# A helical minibinder against an Orientia DUF721 protein

The starting design was a 73-residue minibinder that laid its second and third helices against a DUF721 domain-containing protein from Orientia. All structures and binding effects described here were computed, and none was measured.

Target sequence: MQLISKTTFQIIRNILSSKYGKEYADIVLYWDKIVGPKLQGQSYPYKVIYPKNSNNCTLYVNVYDSVTNLELNFQREIITEKIAIYLGYKSIKKVVINLKPTLNNKN

Starting binder sequence: MSEYEERLRRILKRLREEAKTEEDVEELLNEFLRLFSEWVNDGGPTLEEIHEILRFFEENFAFAAGRFRARNQ

Predicted structure:
């Protein structure tokens, strides 16, 4: 079962990598480990921007509550270092944290 | 919710609730992977939708895998 899980994970990674790039794919797949168990499920990465004149990328992250927004803003440098660990190289230079409205119009 | 997302969620619920053998799990995973690839390649999902379906996948798959790996614990 763990071998099947690893194979499935790799296939998902490849699907996302071919469409959105390796950096986004790895960041999405490792996100809960990157932000740690305290902050699991309270944020998500939603895009990576590649500047035309730089080999450095900006990661954009949505959060749903003010406490998580503050905590992730304090951790921006740590997040870039953890991302570099999972990617195997430093690619994300800047992290932008956006507090997203949690309201569903149907609520 | 798109038709793709709804179908993917149903596959994942079957994985958690209906899979009884490792072969059941493998078949459902292959179905999920085909449909997920189609959704991504058709350009239908937003990045938020991708993240949400992958969280749902991880939850339901970990439960199913744990059932077969740790059933004696």
């Amino acid at each position: 079962m763990q071998l099947i899980s690893k194979t499935t994970f790799q296939i998902i990674r490849n699907i996302l990598s071919s469409k959105y790039g390796k950096e986004y794919a790895d960041i999405v797949l490792y996100w809960d480990k990157i932000v740690g168990p305290k902050l699991q499920g309270q944020s998500y990465p939603y895009k990576v921007i590649y500047p035309k004149n730089s080999n450095n990328c900006t990661l954009y992250v949505n959060v749903y509550d003010s406490v998580t927004n503050l905590e992730l803003n304090f951790q921006r440098e740590i997040i870039t270092e953890k991302i570099a660990i999972y990617l195997g190289y430093k690619s994300i230079k800047k992290v932008v944290i956006n507090l997203k409205p949690t309201l569903n119009n149907k609520n | 919710m798109s038709e793709y997302e709804e179908r993917l969620r149903r596959i994942l619920k079957r994985l958690r609730e209906e899979a009884k053998t490792e072969e059941d799990v493998e078949e459902l995973l292959n179905e999920f992977l085909r449909l997920f690839s189609e959704w991504v390649n058709d350009g239908g999902p937003t990045l938020e939708e991708i993240h949400e379906i992958l969280r749902f996948f991880e939850e339901n798959f970990a439960f199913a895998a744990g059932r077969f790996r740790a059933r004696n614990q």

Binder helix 2 ran along the target helix bearing Thr8, Ile11, Ile12, Ile15 and Leu16, a largely hydrophobic surface. Helix 3 shared that surface, reaching from the target's Tyr20, Tyr24 and Tyr44 at one end, past Asp32, to Met1 at the other. Each variant was made from the current lead and compared with it, and its edits were carried forward only if it ranked higher.

## The hydrophobic face and its rim

L47E/I50E ranked lower than the starting design. The two helix 3 residues had lain against the target, Leu47 among Tyr20, Tyr24, Tyr46 and Lys47, and Ile50 on Leu16 and Tyr20. The variant could not be placed reliably. Burying carboxylates there was probably costly, though the pair did not reveal which mattered more.

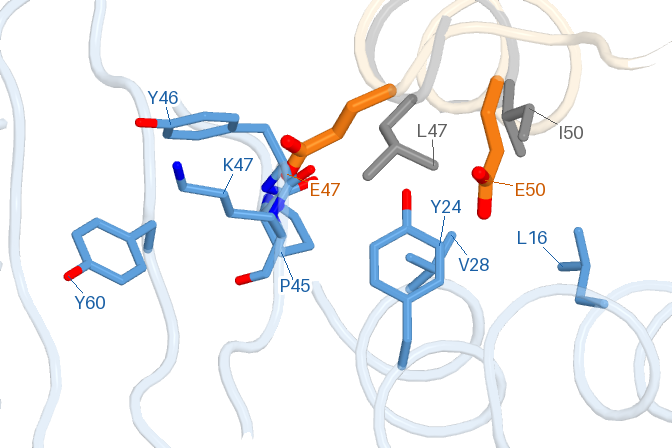
L47E/I50E overlaid on the earlier pose near target Leu16, Tyr24 and Tyr46, with old side chains gray, new ones orange and target residues blue. Only one of the repeated predictions is pictured each time, with dashes for its possible hydrogen bonds; the text counts only contacts that most of the models share.

Predicted affinity decreased with L54A. Leu54, midway along binder helix 3, had rested on target Ile12, and without it the binding mode became uncertain. A methyl group was presumably too short to fill the space between the helices.

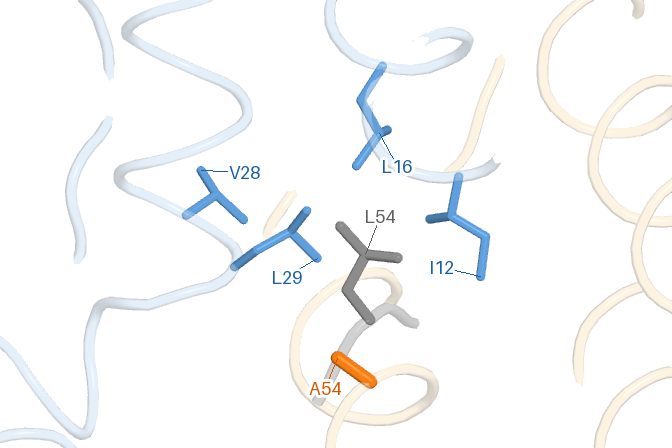
L54A beside target Ile12, Leu16, Val28 and Leu29.

F36Q/R69K was computed to be unfavorable. On binder helix 2, Phe36 had covered target Ile15 and Leu16, whereas Arg69 on helix 3 had no lasting contact. No dependable complex emerged. The polar amide at 36 was the likelier cause, although it was not tested alone.

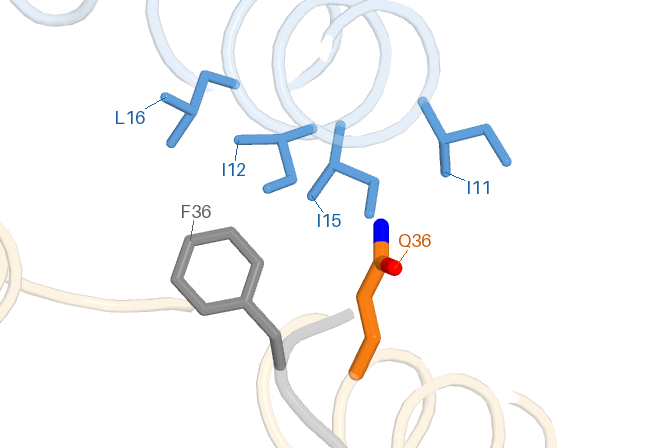
F36Q overlaid on the earlier pose, near target Ile12, Ile15 and Leu16.

E52Q left predicted affinity essentially unchanged. The binder's Glu52 had only grazed target Tyr64, and the glutamine just brushed target Asn104. The charge at this rim position seemed to matter little.

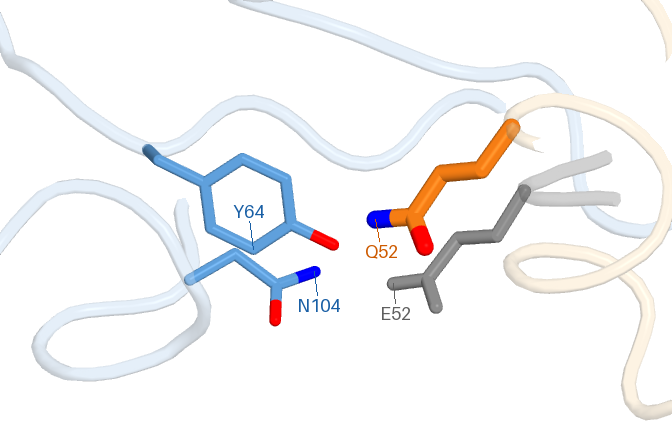
E52Q with target Tyr64 and Asn104.

The L54E variant ranked lower. It replaced the leucine facing target Ile12 with a charged group, and the binder no longer docked convincingly. Glutamate has more reach than alanine, so the position apparently needed hydrophobic character as well as size.

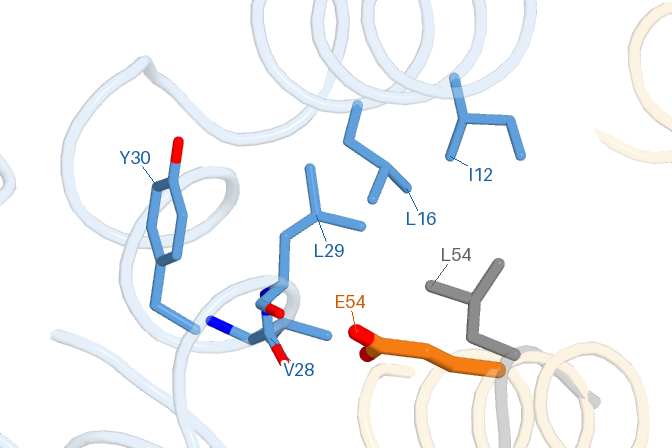
L54E overlaid on the earlier pose, near target Ile12, Val28 and Leu29.

L33M decreased predicted affinity. Leu33 on binder helix 2 had nestled among target Thr8, Ile11 and Ile12, and the methionine variant had no well-defined placement. Both residues are hydrophobic, so the difference may have lain in shape, with a flexible, unbranched chain fitting less well than a branched one.

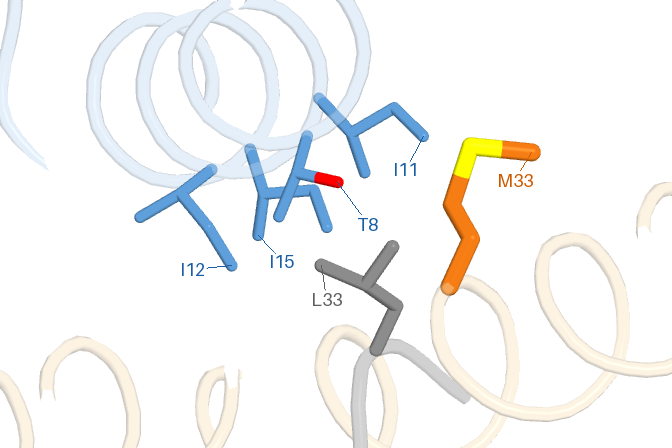
L33M beside target Thr8, Ile11 and Ile12.

L33V/S37W/L47W/E48I ranked about level with the current lead. The binder's Trp47 spread onto target Ile27, Val28, Pro45 and Val48 and hydrogen-bonded to the Tyr46 backbone, while Trp37 stayed on target Ile15. However, binder Val33 held only target Ile11, and Ile48 gave up the hydrogen bond to target Tyr44 and the salt bridge to Lys100. Gains and losses may have cancelled.

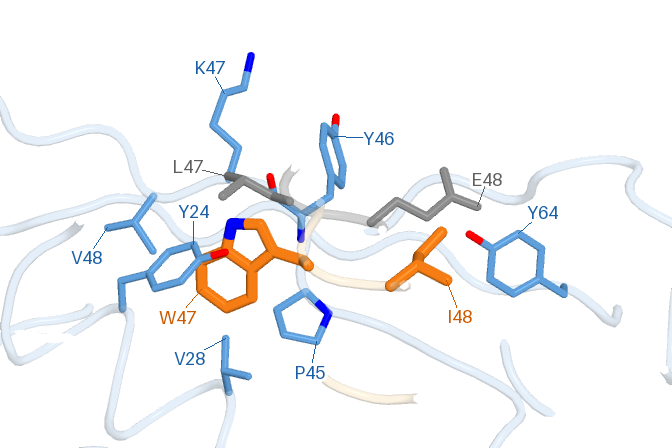
L47W/E48I with target Tyr24, Val28, Tyr46 and Tyr64.

Together, V40M/L54Y/F61Y/A65L were computed to be unfavorable. Binder Val40 had touched target Ile15 and Lys19, and the other three had met target Ile12, Ser5 and Met1, respectively. Every replacement was larger, which suggested crowding, but without a trustworthy structure no single edit could be blamed.

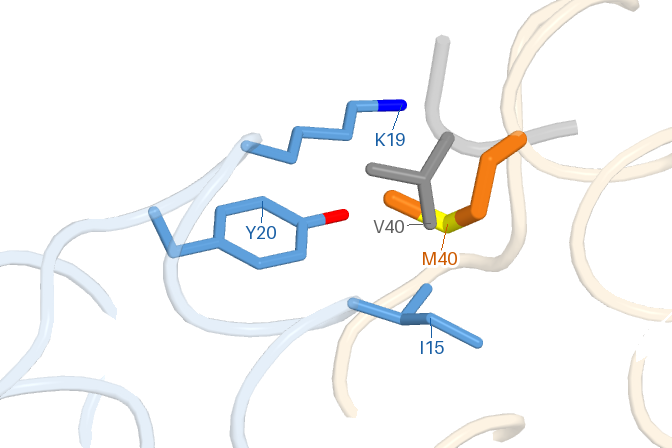
V40M beside target Ile15, Lys19 and Tyr20.

F36V ranked lower. It removed the ring that had lain over target Ile15 and Leu16 and left the docking uncertain. Valine is nonpolar but short, so hydrophobicity without reach was apparently not enough here.

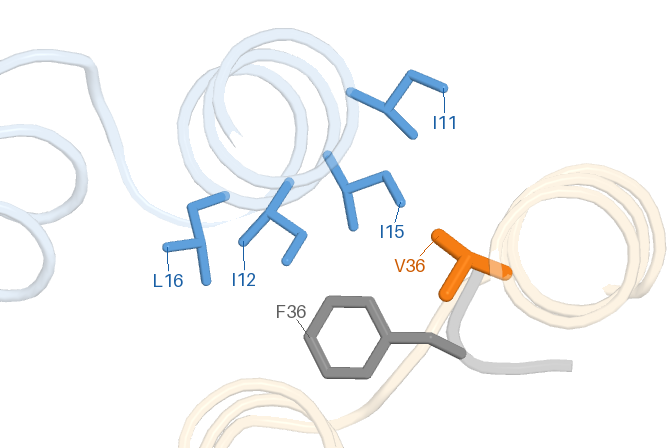
F36V facing target Ile11, Ile12, Ile15 and Leu16.

With V40T, predicted affinity decreased. The binder's valine had sat against target Ile15 and Lys19, and the variant gave no reliable arrangement. Threonine has nearly the same shape, with a hydroxyl in place of a methyl, so the added polarity was the probable cost.

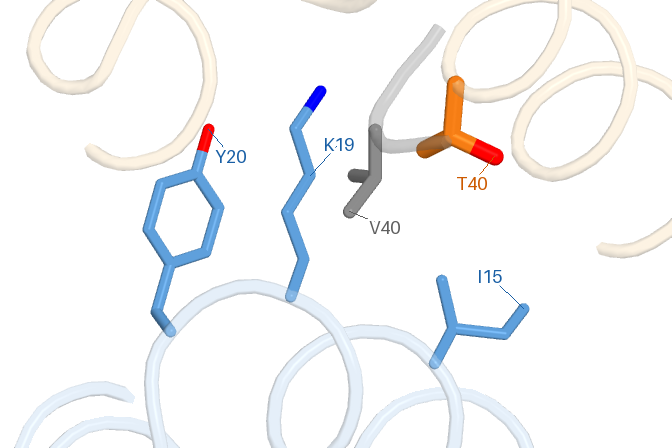
V40T with target Ile15, Lys19 and Tyr20.

F36L/I50V/L54W/R55Q was computed to be roughly neutral. Binder Leu36 met target Ile12 and Ile15, and Val50 kept the isoleucine's partners while adding target Val28. The binder's Trp54 extended from target Ile12 to Phe9 and Leu29, hydrogen-bonding to the latter's backbone, and position 55 traded a hydrogen bond with the target's Ser43 backbone for one with Asp32. The core could apparently be repacked with hydrophobic residues, perhaps because smaller neighbors made room for the indole.

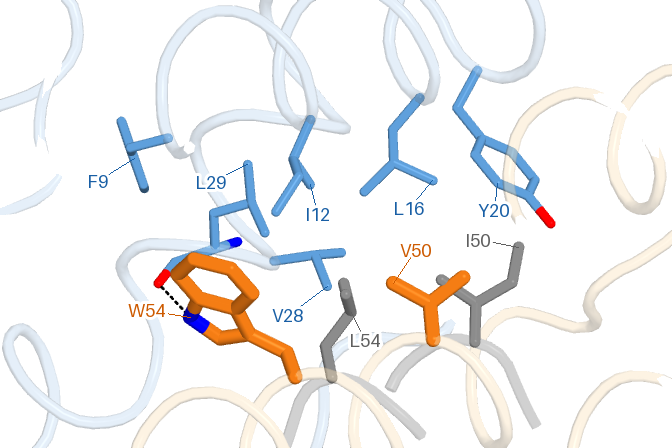
L54W/I50V among target Phe9, Ile12, Leu16, Val28 and Leu29.

S37R/V40L ranked below the current lead, which was still the starting design. Both original helix 2 residues had touched target Ile15, and Val40 also met target Lys19. The new contacts could not be established. Leucine may have been too bulky at 40, but an effect of the arginine could not be excluded.

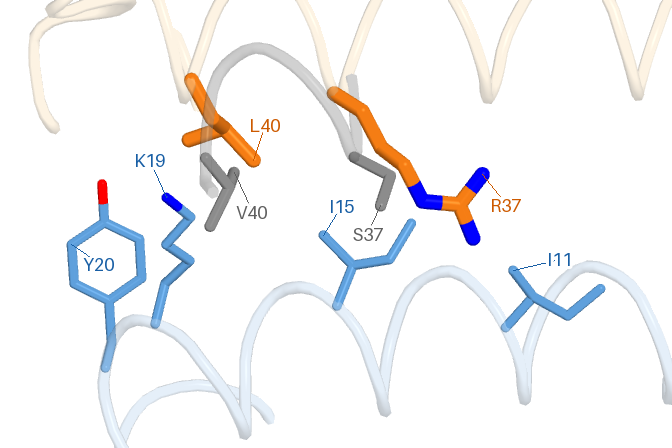
S37R/V40L near target Ile11, Ile15, Lys19 and Tyr20.

## Helix 3, from target Asp32 to the tyrosine patch

E58K increased predicted affinity and became the current lead. The binder's Glu58 had been close to the similarly charged target Asp32. Lysine instead lay against target Phe9 and hydrogen-bonded to the Leu29 backbone. Binder Phe57 also reached Phe9, though His51 let go of target Pro45. Relief of charge repulsion, together with the new contacts, plausibly explained the gain.

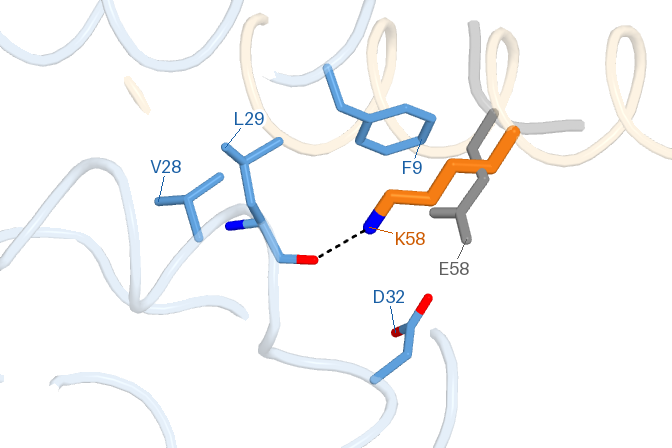
E58K with target Phe9, Val28, Leu29 and Asp32.

V40D/L54F/A65F/F68I ranked far lower than the new lead. Binder Val40 had contacted target Ile15 and Lys19, Leu54 had met target Ile12, and Ala65 and Phe68 had both touched target Met1. No credible complex remained. Aspartate at 40 was a natural suspect, since even threonine had been unfavorable there, but the other edits may have contributed.

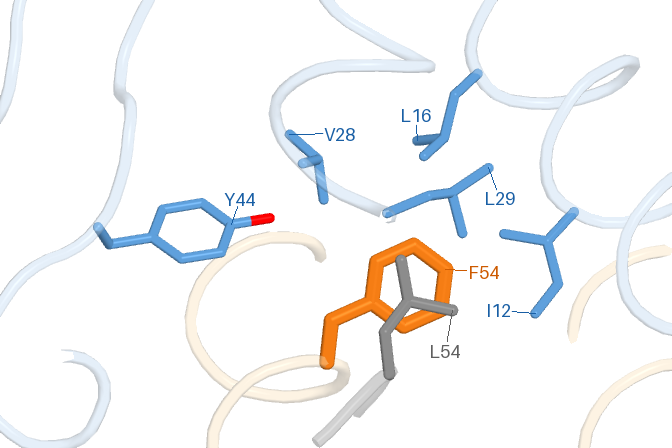
L54F near target Ile12, Leu16, Val28 and Leu29.

L47G produced a large increase in predicted affinity and was carried forward. The leucine had pressed on target Tyr20, Tyr24 and Tyr46, whereas glycine only skimmed that region. New contacts appeared nearby: binder Val40 with target Tyr20, Ile50 with target Val28, and His51 with target Trp31. Removing the side chain may have let the helices settle more snugly. That would fit the lack of net gain in the Trp47 variant, despite its broad contacts.

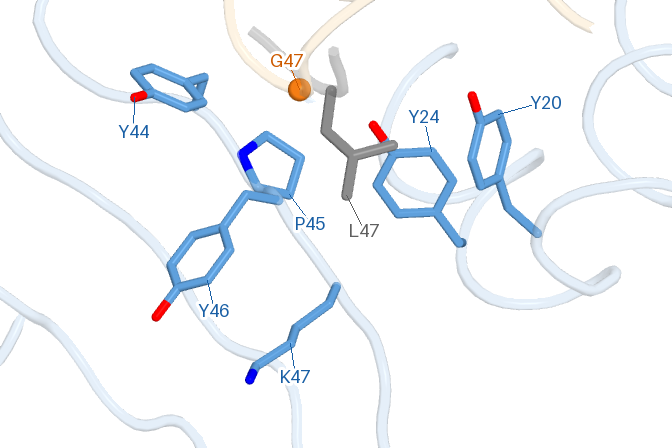
L47G beside target Tyr20, Tyr24, Tyr44 and Tyr46.

## The target's N-terminal helix and the interface edges

F57Y/F61L was computed to be favorable, and both edits joined the current lead. On helix 3, Tyr57 kept target Thr8 and Ile12 but not Phe9, and Leu61 kept target Ser5 but not Met1. Binder Lys58 also left Phe9, while Glu22 gained a hydrogen bond to the target's Met1 backbone. These contacts, mostly losses, did not readily explain the improvement, and neither edit could be credited alone.

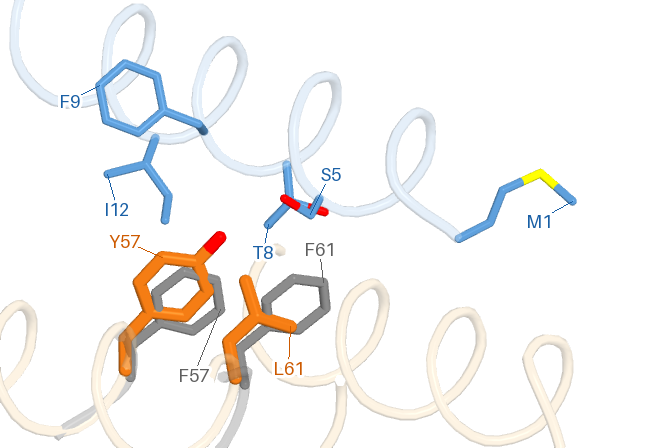
F57Y/F61L with target Met1, Ser5, Thr8, Phe9 and Ile12.

E6R/E27A/S37K/E52G ranked higher and was retained. Binder Lys37 lay on target Ile15, as the serine had. Positions 6 and 27, on helices 1 and 2, had no persistent contact before or after, and Gly52 lost the faint touch on target Tyr64. Elsewhere, binder Arg55 reached target Gln40. So little changed that the contacts offered no clear cause. Each edit made the binder more positive, so a broader electrostatic effect was possible but unproven.

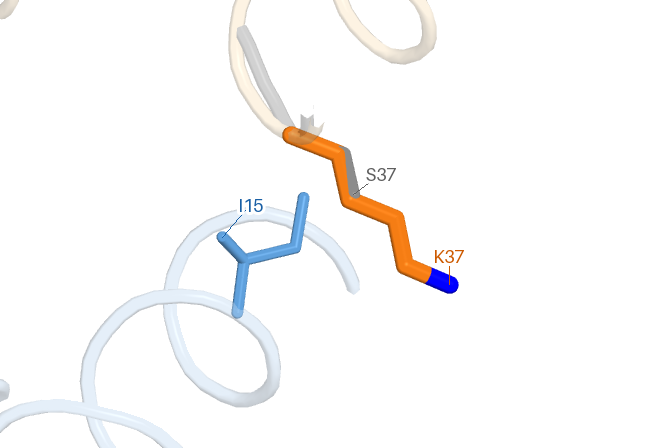
S37K beside target Ile15.

Predicted affinity decreased sharply with E22Y/E26I/L54F/Y57S. On binder helix 2, Tyr22 still touched target Met1 but lost the backbone hydrogen bond, and Ile26 settled on target Ile4. On helix 3, Phe54 added target Leu16 to the leucine's partners, by then Ile12, Val28 and Leu29, while Ser57 met target Phe9 instead of Thr8 and Ile12. Binder Val40 also lost target Tyr20. Losing the ring at 57 and the hydrogen bond may have outweighed the new packing, or Phe54 may have shifted the fit.

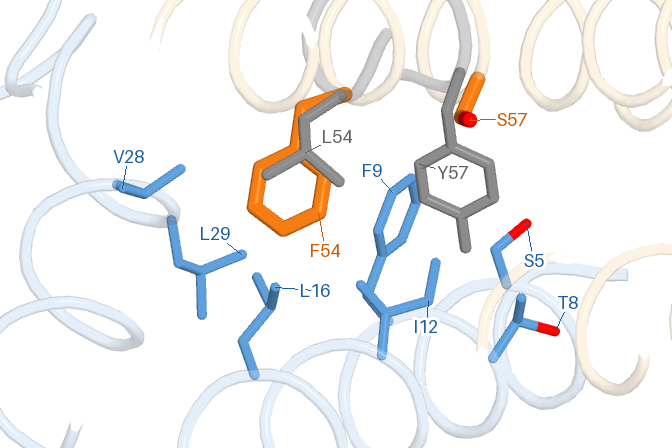
L54F/Y57S among target Thr8, Phe9, Ile12, Leu16 and Leu29.

R55M/Y57W made no appreciable difference to predicted affinity and was not kept. Binder Met55 stayed on target Gln40 but lost the salt bridge to Asp32, while Trp57 covered target Phe9 as well as Thr8 and Ile12. The binder's Lys58 took over the salt bridge, and its His51 switched its hydrogen bond from target Asp32 to the Ser43 backbone. This exchange of partners may have cushioned the loss of the arginine.

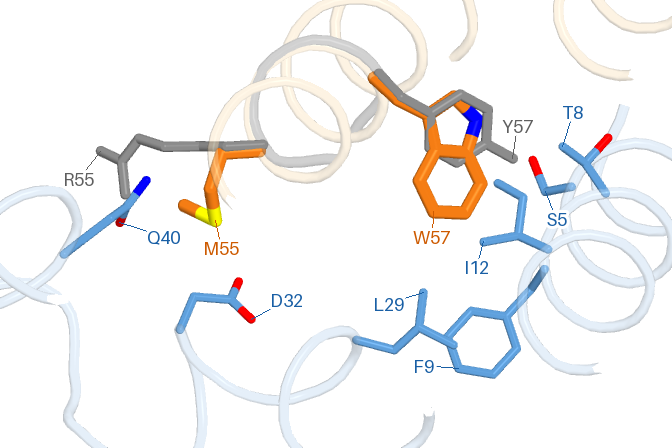
R55M/Y57W with target Thr8, Phe9, Ile12, Asp32 and Gln40.

## The whole interface

The best design carried E6R/E27A/S37K/L47G/E52G/F57Y/E58K/F61L. It ranked far higher than the start, and its interface was predicted with confidence.

Final binder sequence: MSEYERRLRRILKRLREEAKTEEDVEALLNEFLRLFKEWVNDGGPTGEEIHGILRFYKENLAFAAGRFRARNQ

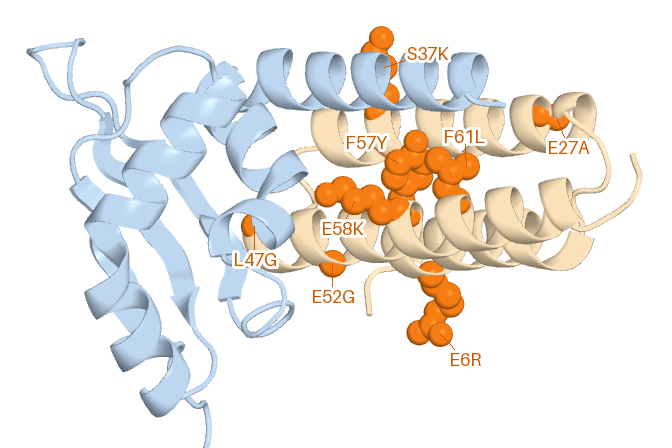
The final complex, with the target pale blue, the binder pale orange and side chains that differ from the start as orange spheres.

The predictions favored a hydrophobic binder face over the target's Ile11, Ile12, Ile15, Leu16, Val28 and Leu29. On the binder, that meant a branched residue at 33, a nonpolar side chain longer than valine at 36, valine at 40, an aliphatic residue at 50 and a substantial hydrophobe such as leucine at 54. An aromatic ring at 57 appeared useful over target Thr8 and Ile12, although that position was only ever changed alongside others. At 47, glycine was strongly preferred to leucine.

Around that core, the favored design placed binder His51 and Arg55 against target Asp32, with lysine rather than glutamate nearby at 58. Binder Glu22 bonded to the target's Met1 backbone, and Glu48 paired with target Lys100, though the charges at 48 and 55 could each be lost in combinations that were neutral overall. The predictions argued against an acidic residue near target Asp32, polar groups in the hydrophobic core and short side chains at binder positions 36 and 54. Less certainly, since the evidence came from combined edits, they also disfavored extra bulk at 40 and phenylalanine or tyrosine at 54.